Client: How does a nanobody grip a site where greasy side chains lie among polar loops and exposed backbone? My target is the large ribosomal subunit protein bL27.

Target: MAHKKGQGSVKNGRDSKPKRRGVKIYGGQAVKQSGIIVVQCGTKYAPGRFVRRASNDFLYATTAGKVYFDQGGKRVNVTPDDATVTTV

Starting nanobody: QVQLQESGGGLVQAGGSLRLSCAASGQTSSISYMGWFRQAPGKEREFVALIRLRSGKTYYADSVQGRFTISRDNAETTVYLQMNSLKPEDTAVYYCAAYEADGSGIIIDSQYWGQGTQVTVSS

Backbone model:
Amino acid sequence: MAHKKGQGSVKNGRDSKPKRRGVKIYGGQAVKQSGIIVVQCGTKYAPGRFVRRASNDFLYATTAGKVYFDQGGKRVNVTPDDATVTTV
Amino acid sequence: QVQLQESGGGLVQAGGSLRLSCAASGQTSSISYMGWFRQAPGKEREFVALIRLRSGKTYYADSVQGRFTISRDNAETTVYLQMNSLKPEDTAVYYCAAYEADGSGIIIDSQYWGQGTQVTVSS
Repeated sequence: MAHKKGQGSVKNGRDSKPKRRGVKIYGGQAVKQSGIIVVQCGTKYAPGRFVRRASNDFLYATTAGKVYFDQGGKRVNVTPDDATVTTV
Repeated sequence: QVQLQESGGGLVQAGGSLRLSCAASGQTSSISYMGWFRQAPGKEREFVALIRLRSGKTYYADSVQGRFTISRDNAETTVYLQMNSLKPEDTAVYYCAAYEADGSGIIIDSQYWGQGTQVTVSS
């Protein structure tokens, strides 16, 4: 089972640059509870609904759900998958 | 596509040590961070440690600072969690996580999770 399965990188240059699909990264991205959303040096992004800062350097989701940004893209939020989750 | 395989979990007495490993395979060239989370029965999954693979910068939860050490291999596809001075409250399933960051290296593009390895610390 532990035989090497080294597949050469097949995810190559068809990914367009720049990452215009970053909307999926910034909005609509699914995260698990405690999934990291942002790693930063300092406080470029602020935590919003259902997001905590685990240190000065990164933000993570407190519940499973979908990521969205507001305040001009500066605040990171999660819309919970479980509609009964109402507080952060 | 990235697959993560944890190993090294087990039963250990309080005060003891364990070393967890997590090997990433598949399309690993885009992985920027790897780390560990844990989940005890009846509790939420919580952050334990994270390492930025290229720079080696590490981050720790306060509850494990000074007792746990995250490190990486030279190929930057395997990370280790050396857990010393273990306490019964460290008992949990430990999950490896891997993260792709965008071109800026700040916003997580994708995340991957292992299946978890049980760590049990007896008193």

Consultant: It has to cover nonpolar surface while satisfying the polar groups it buries. In the starting model, its CDR3 loop pairs backbone to backbone with target Ile37 and Val39, while framework and CDR2 side chains cover target Ile36 and Phe58. Numbering is sequential along each chain. All structures and binding effects here are computed estimates that await experimental confirmation.

Client: Binder Leu50 in CDR2 and Tyr99 in CDR3 both touch target Ile36. Does a mutant with leucine 50 to histidine and tyrosine 99 to glycine retain less affinity?

Consultant: Yes, it is predicted to retain less than the parent, meaning the best design so far. No reliable pose emerges, but both substitutions plausibly strip nonpolar cover from target Ile36.

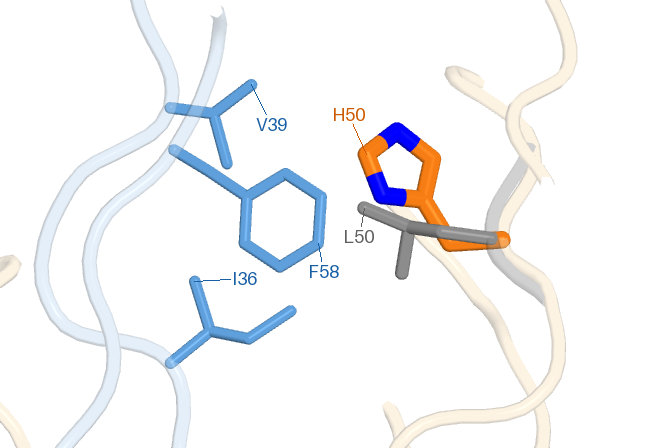
Leucine 50 to histidine, overlaid near target Ile36, Val39 and Phe58, with the old side chain gray, the new orange and the target blue. Each close-up shows one of several predicted models, with close polar atoms joined by dashes; the text counts only contacts that most of the models share.

Client: Tyr33 in CDR1 rests on target Val39. Does tyrosine 33 to alanine leave affinity intact?

Consultant: No, predicted affinity drops. The pose is uncertain, though a methyl group probably cannot reach that valine.

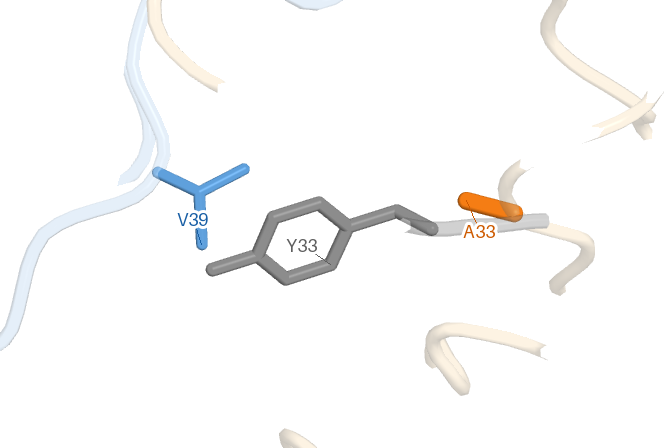
Tyrosine 33 to alanine beside target Val39.

Client: In CDR3, Ile106 touches target Gln40 and Tyr45, and Ile107 touches target Tyr26 and Tyr45. Is complex formation favored by isoleucine 106 to tyrosine with isoleucine 107 to valine?

Consultant: Modelled formation is about the same, so the parent stays. Tyr106 keeps the backbone bond to target Val39 but loses its packing, and Val107 keeps only target Tyr45. A new contact between binder Leu50 and target Phe58 may compensate.

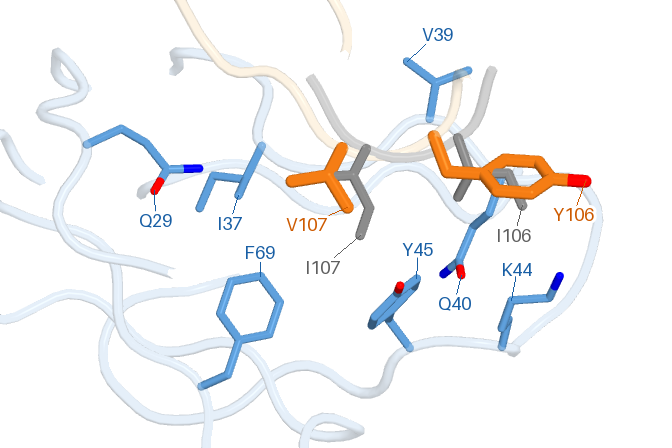
Isoleucine 106 to tyrosine and isoleucine 107 to valine near target Val39 and Tyr45.

Client: Gly105 in CDR3 grazes target Val39. Does the glycine 105 to serine mutant retain less affinity?

Consultant: Yes, the prediction is lower, with no dependable pose. The loop may need glycine's small size or backbone freedom there.

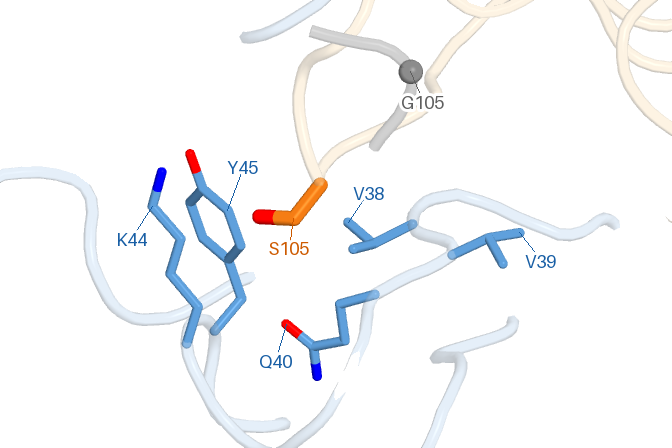
Glycine 105 to serine, overlaid near target Val39 and Gln40.

Client: Binder Ile106 lies against target Gln40 and Tyr45, while Ser110 in CDR3 brushes target Gln29. Does isoleucine 106 to tyrosine with serine 110 to arginine leave affinity intact?

Consultant: Yes, computed affinity is essentially intact, and the parent stays. Tyr106 keeps the backbone bond and meets target Lys44 and Tyr45, Arg110 finds no lasting partner, and binder Ile107 loses target Tyr26. The contacts seem merely traded.

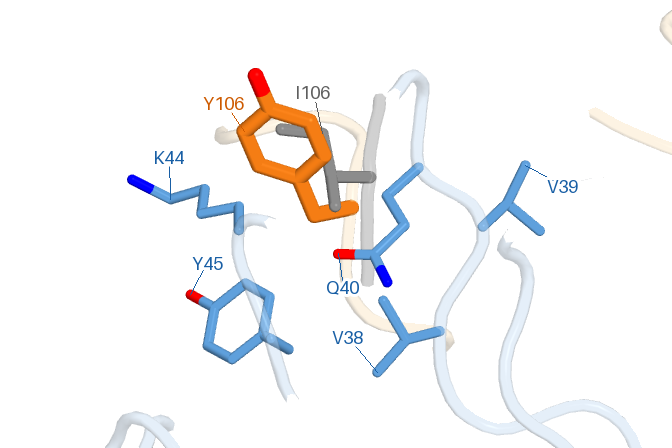
Isoleucine 106 to tyrosine near target Val39, Lys44 and Tyr45.

Client: Lys57 in CDR2 has no stable contact; in CDR3, Tyr99 meets target Ile36 and Asp109 skims target Gln29. Do lysine 57 to asparagine, tyrosine 99 to isoleucine and aspartate 109 to phenylalanine favor or disfavor the complex?

Consultant: Neither, by prediction, and none is kept. Without a trustworthy pose, harmless substitutions cannot be told from offsetting ones.

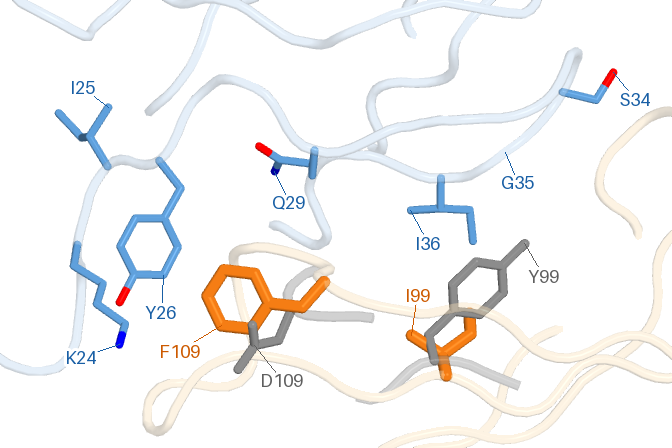
Aspartate 109 to phenylalanine and tyrosine 99 to isoleucine near target Gln29 and Ile36.

Client: Binder Tyr33 covers target Val39, and Tyr59 in CDR2 covers target Phe58. Does tyrosine 33 to isoleucine with tyrosine 59 to isoleucine retain less affinity?

Consultant: Yes, less is expected. The geometry is unresolved, but isoleucine may lack the reach and broad face of either ring.

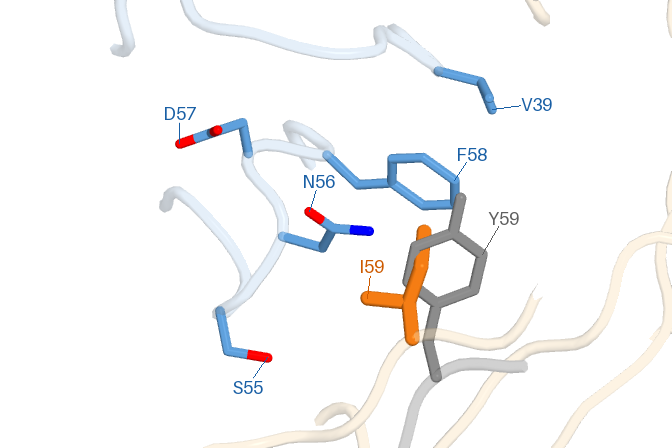
Tyrosine 59 to isoleucine near target Val39 and Phe58.

Client: Back at the binder pair on target Ile36, do leucine 50 to isoleucine and tyrosine 99 to leucine leave affinity intact?

Consultant: No, modelled affinity drops, and no pose is convincing. Both replacements are greasy, which suggests that shape matters too.

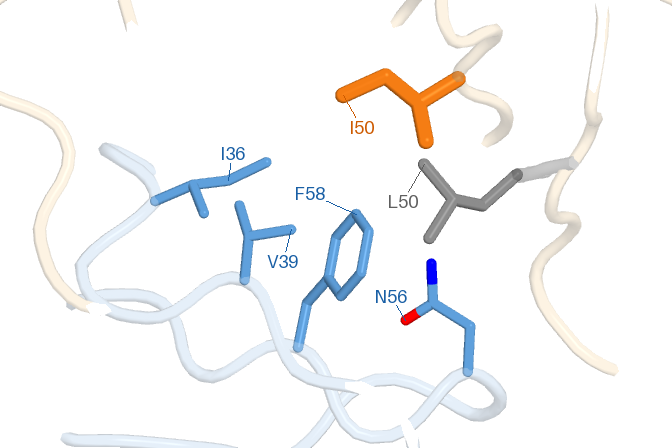
Leucine 50 to isoleucine near target Ile36 and Phe58.

Client: Binder Leu50 touches target Ile36, Tyr59 touches target Phe58, and Ile108 in CDR3 touches target Ile36 and Ile37. Is the complex favored by leucine 50 to tyrosine, tyrosine 59 to arginine and isoleucine 108 to valine?

Consultant: It is predicted to be disfavored. With no clear pose, disturbed nonpolar packing is only an inference, and no single substitution takes the blame.

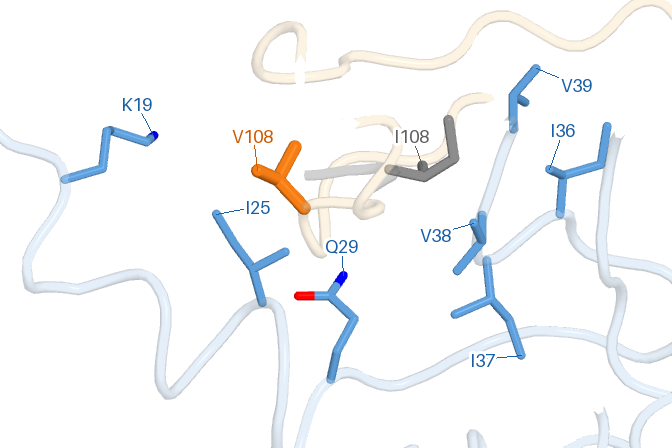
Isoleucine 108 to valine, overlaid near target Ile36 and Ile37.

Client: Does tyrosine 33 to tryptophan, enlarging the ring on target Val39, retain less affinity?

Consultant: Yes, computed affinity is lower, and the placement is unsure. Since alanine also loses, as does the mutant containing isoleucine, this spot seems to suit tyrosine's dimensions.

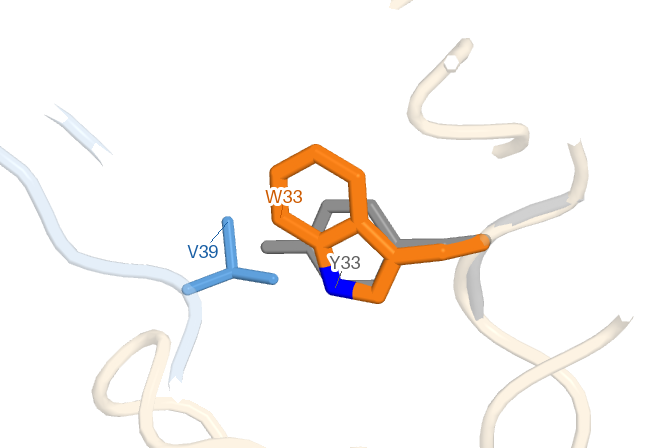
Tyrosine 33 to tryptophan, overlaid beside target Val39.

Client: In CDR3, Tyr99 sits on target Ile36 and Asp102 hydrogen-bonds to target Tyr26. Do tyrosine 99 to phenylalanine and aspartate 102 to methionine leave affinity intact?

Consultant: No, predicted affinity actually increases, and this becomes the parent. Phe99 stays on target Ile36, and Met102 leans on target Tyr26. Binder Leu50 gains target Phe58, and binder Gln111 bonds to the backbone of target Lys32. Shedding polar groups may ease burial, though neither substitution is isolated.

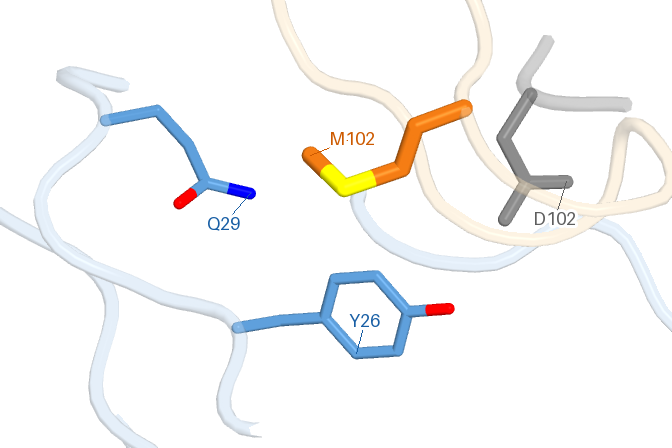
Aspartate 102 to methionine near target Tyr26 and Gln29.

Client: Binder Ile107 now nestles among target Tyr26, Val38, Tyr45 and Phe69. Is complex formation favored or disfavored by isoleucine 107 to leucine?

Consultant: Disfavored, in the model. Leucine keeps only target Tyr45 and Phe69, so moving the side chain's branch point probably spoils the fit.

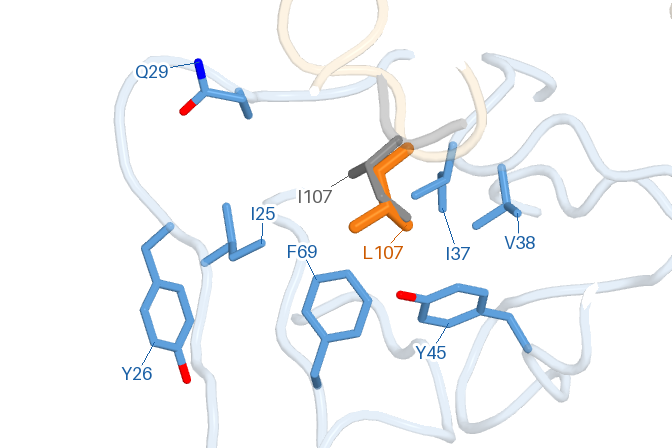
Isoleucine 107 to leucine among target Tyr26, Val38, Tyr45 and Phe69.

Client: Binder Ile108 contacts target Ile36, Ile37 and Val39, and its backbone bonds to target Gln29 and Ile37. Does isoleucine 108 to tryptophan retain less affinity?

Consultant: Yes, far less is predicted. No credible pose remains; the bulky ring may pry the paired backbones apart.

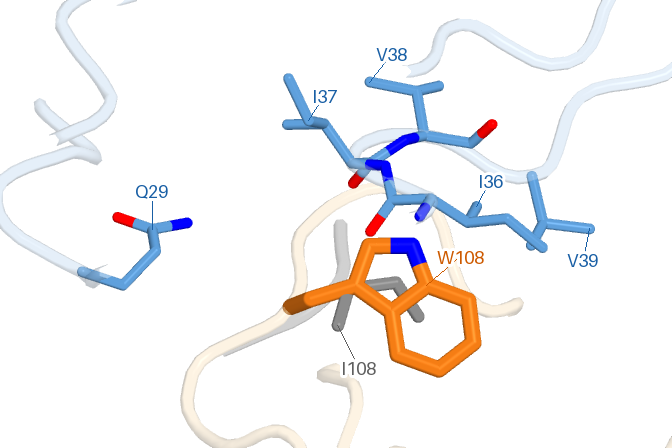
Isoleucine 108 to tryptophan, overlaid near target Ile36, Ile37 and Val39.

Client: Binder Phe99 covers target Ile36, while Ile106 touches target Tyr45 and pairs with target Val39. Do phenylalanine 99 to glutamine and isoleucine 106 to glycine leave affinity intact?

Consultant: No, expected affinity drops sharply, with no settled pose. Lost nonpolar surface and a floppier pairing segment could both contribute.

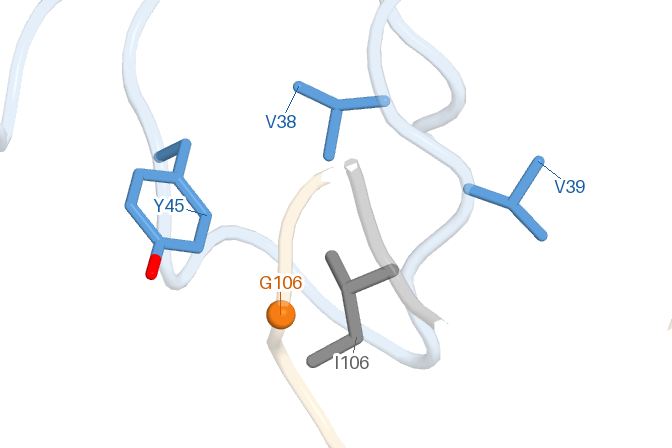
Isoleucine 106 to glycine near target Val39 and Tyr45.

Client: Binder Tyr59 spans target Val39 and Phe58. Does tyrosine 59 to arginine alone favor or disfavor the complex?

Consultant: The prediction disfavors it. Arginine bonds to the backbone of target Gln40 and Asn56 and touches target Cys41, but leaves tyrosine's partners. Binder Leu50 also loses target Ile36, and binder Arg45 its backbone bond to target Ser34. The new polar contacts apparently cannot repay those losses.

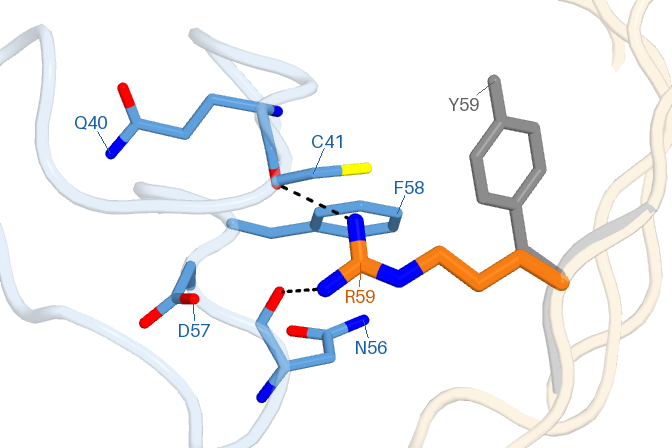
Tyrosine 59 to arginine, overlaid near target Gln40, Asn56 and Phe58.

Client: Binder Phe99 and Ile108 share target Ile36, and the latter also reaches target Ile37 and Val39. Does phenylalanine 99 to isoleucine with isoleucine 108 to valine retain less affinity?

Consultant: Yes, it is computed to retain less. Ile99 hardly reaches target Ile36, and Val108 keeps its backbone bonds but loses target Val39. Binder Leu50 and Trp113 slip off target Ile36 and Lys32, respectively. The smaller side chains probably underfill the interface.

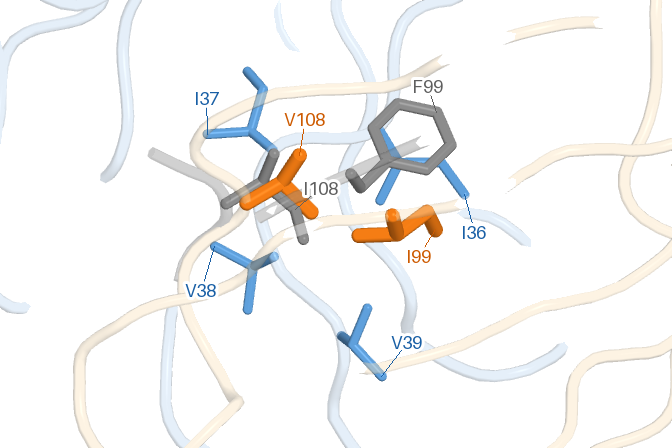
Isoleucine 108 to valine and phenylalanine 99 to isoleucine near target Ile36 and Val39.

Client: Does isoleucine 107 to glutamate, amid target Tyr26, Val38, Tyr45 and Phe69, leave affinity intact?

Consultant: No, predicted affinity falls steeply. The pose is undetermined, but burying a charge in that largely nonpolar pocket is likely costly.

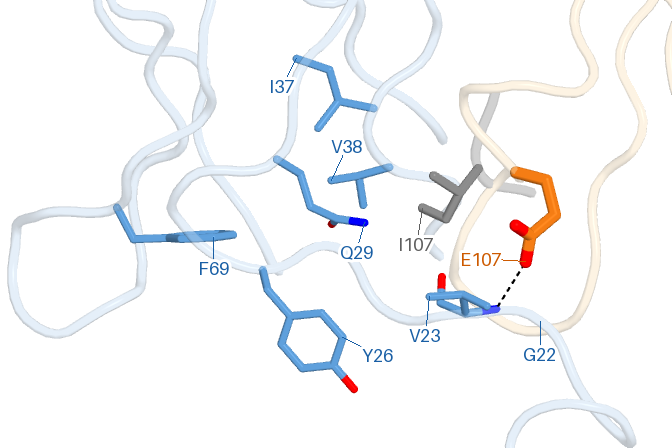
Isoleucine 107 to glutamate near target Tyr26, Val38 and Phe69.

Client: Is complex formation favored or disfavored by tyrosine 59 to tryptophan, changing the ring over target Val39 and Phe58?

Consultant: Favored, by prediction, and this becomes the parent. Trp59 keeps both partners, while binder Arg45 bonds to target Ser34 through its side chain instead of its backbone. A broader aromatic face plausibly covers this patch better than tyrosine, isoleucine or arginine.

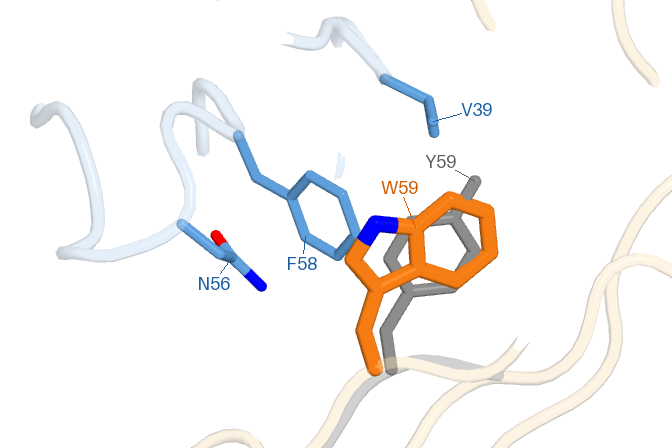
Tyrosine 59 to tryptophan near target Val39 and Phe58.

Client: In CDR3, Met102 touches target Tyr26, Gly103 has no regular partner, and Asp109 grazes target Gln29. Does a mutant with methionine 102 to aspartate, glycine 103 to alanine and aspartate 109 to leucine retain less affinity?

Consultant: No, it is predicted to hold more, and all three are kept. Asp102 and Ala103 make no persistent contact, and Leu109 only brushes target Gln29, so the contacts do not explain the gain. Methionine 102 appears dispensable in this setting.

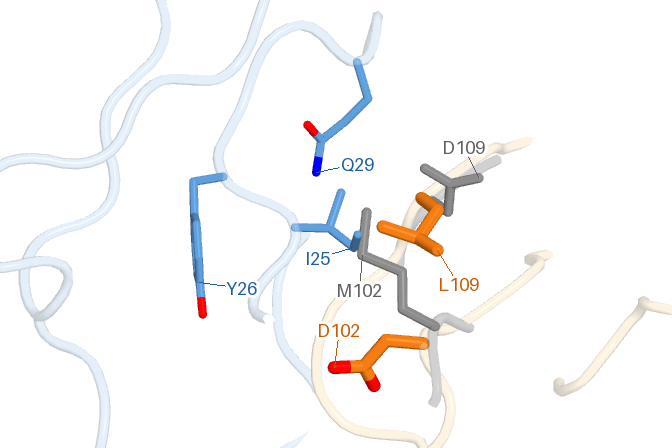
Methionine 102 to aspartate and aspartate 109 to leucine near target Tyr26 and Gln29.

Client: Which design is best overall?

Consultant: That last mutant, predicted to bind far better than the start. It carries tyrosine 59 to tryptophan, tyrosine 99 to phenylalanine, glycine 103 to alanine and aspartate 109 to leucine.

Final nanobody: QVQLQESGGGLVQAGGSLRLSCAASGQTSSISYMGWFRQAPGKEREFVALIRLRSGKTWYADSVQGRFTISRDNAETTVYLQMNSLKPEDTAVYYCAAFEADASGIIILSQYWGQGTQVTVSS

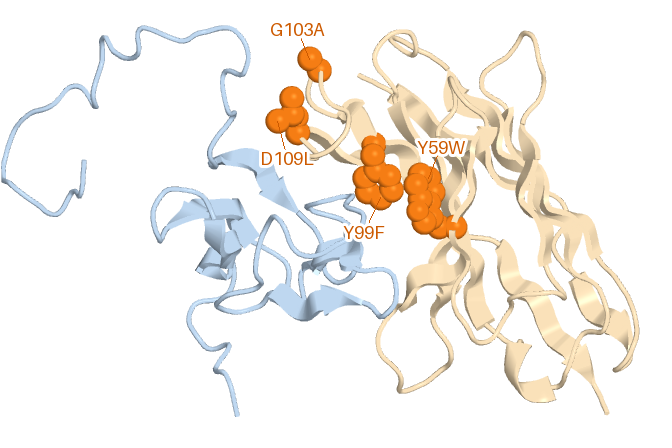
The final complex, with the target pale blue, the binder pale orange and side chains that differ from the start as orange spheres.

Client: What does this target want from a binder?

Consultant: The predictions favor a CDR3 whose backbone at 106 and 108 pairs with target Val39 and Ile37, surrounded by closely fitted nonpolar side chains. On the binder, that means isoleucine at 107 and 108, isoleucine or tyrosine at 106, and glycine at 105. They also favor Tyr33 on target Val39, Trp59 across target Val39 and Phe58, and Leu50 and Phe99 around target Ile36. Framework Phe37 and Phe47 complete that cover, while binder Arg45, Asp62 and Gln111 hydrogen-bond to the target's loops.

The predictions argue most strongly against a buried negative charge at 107, a bulky ring at 108, and stripping nonpolar surface from 99 and 106 together. They also discourage resizing 33 or trading the ring at 59 for polar contacts. Greasiness alone seems insufficient, since even leucine at 107 lowers modelled affinity.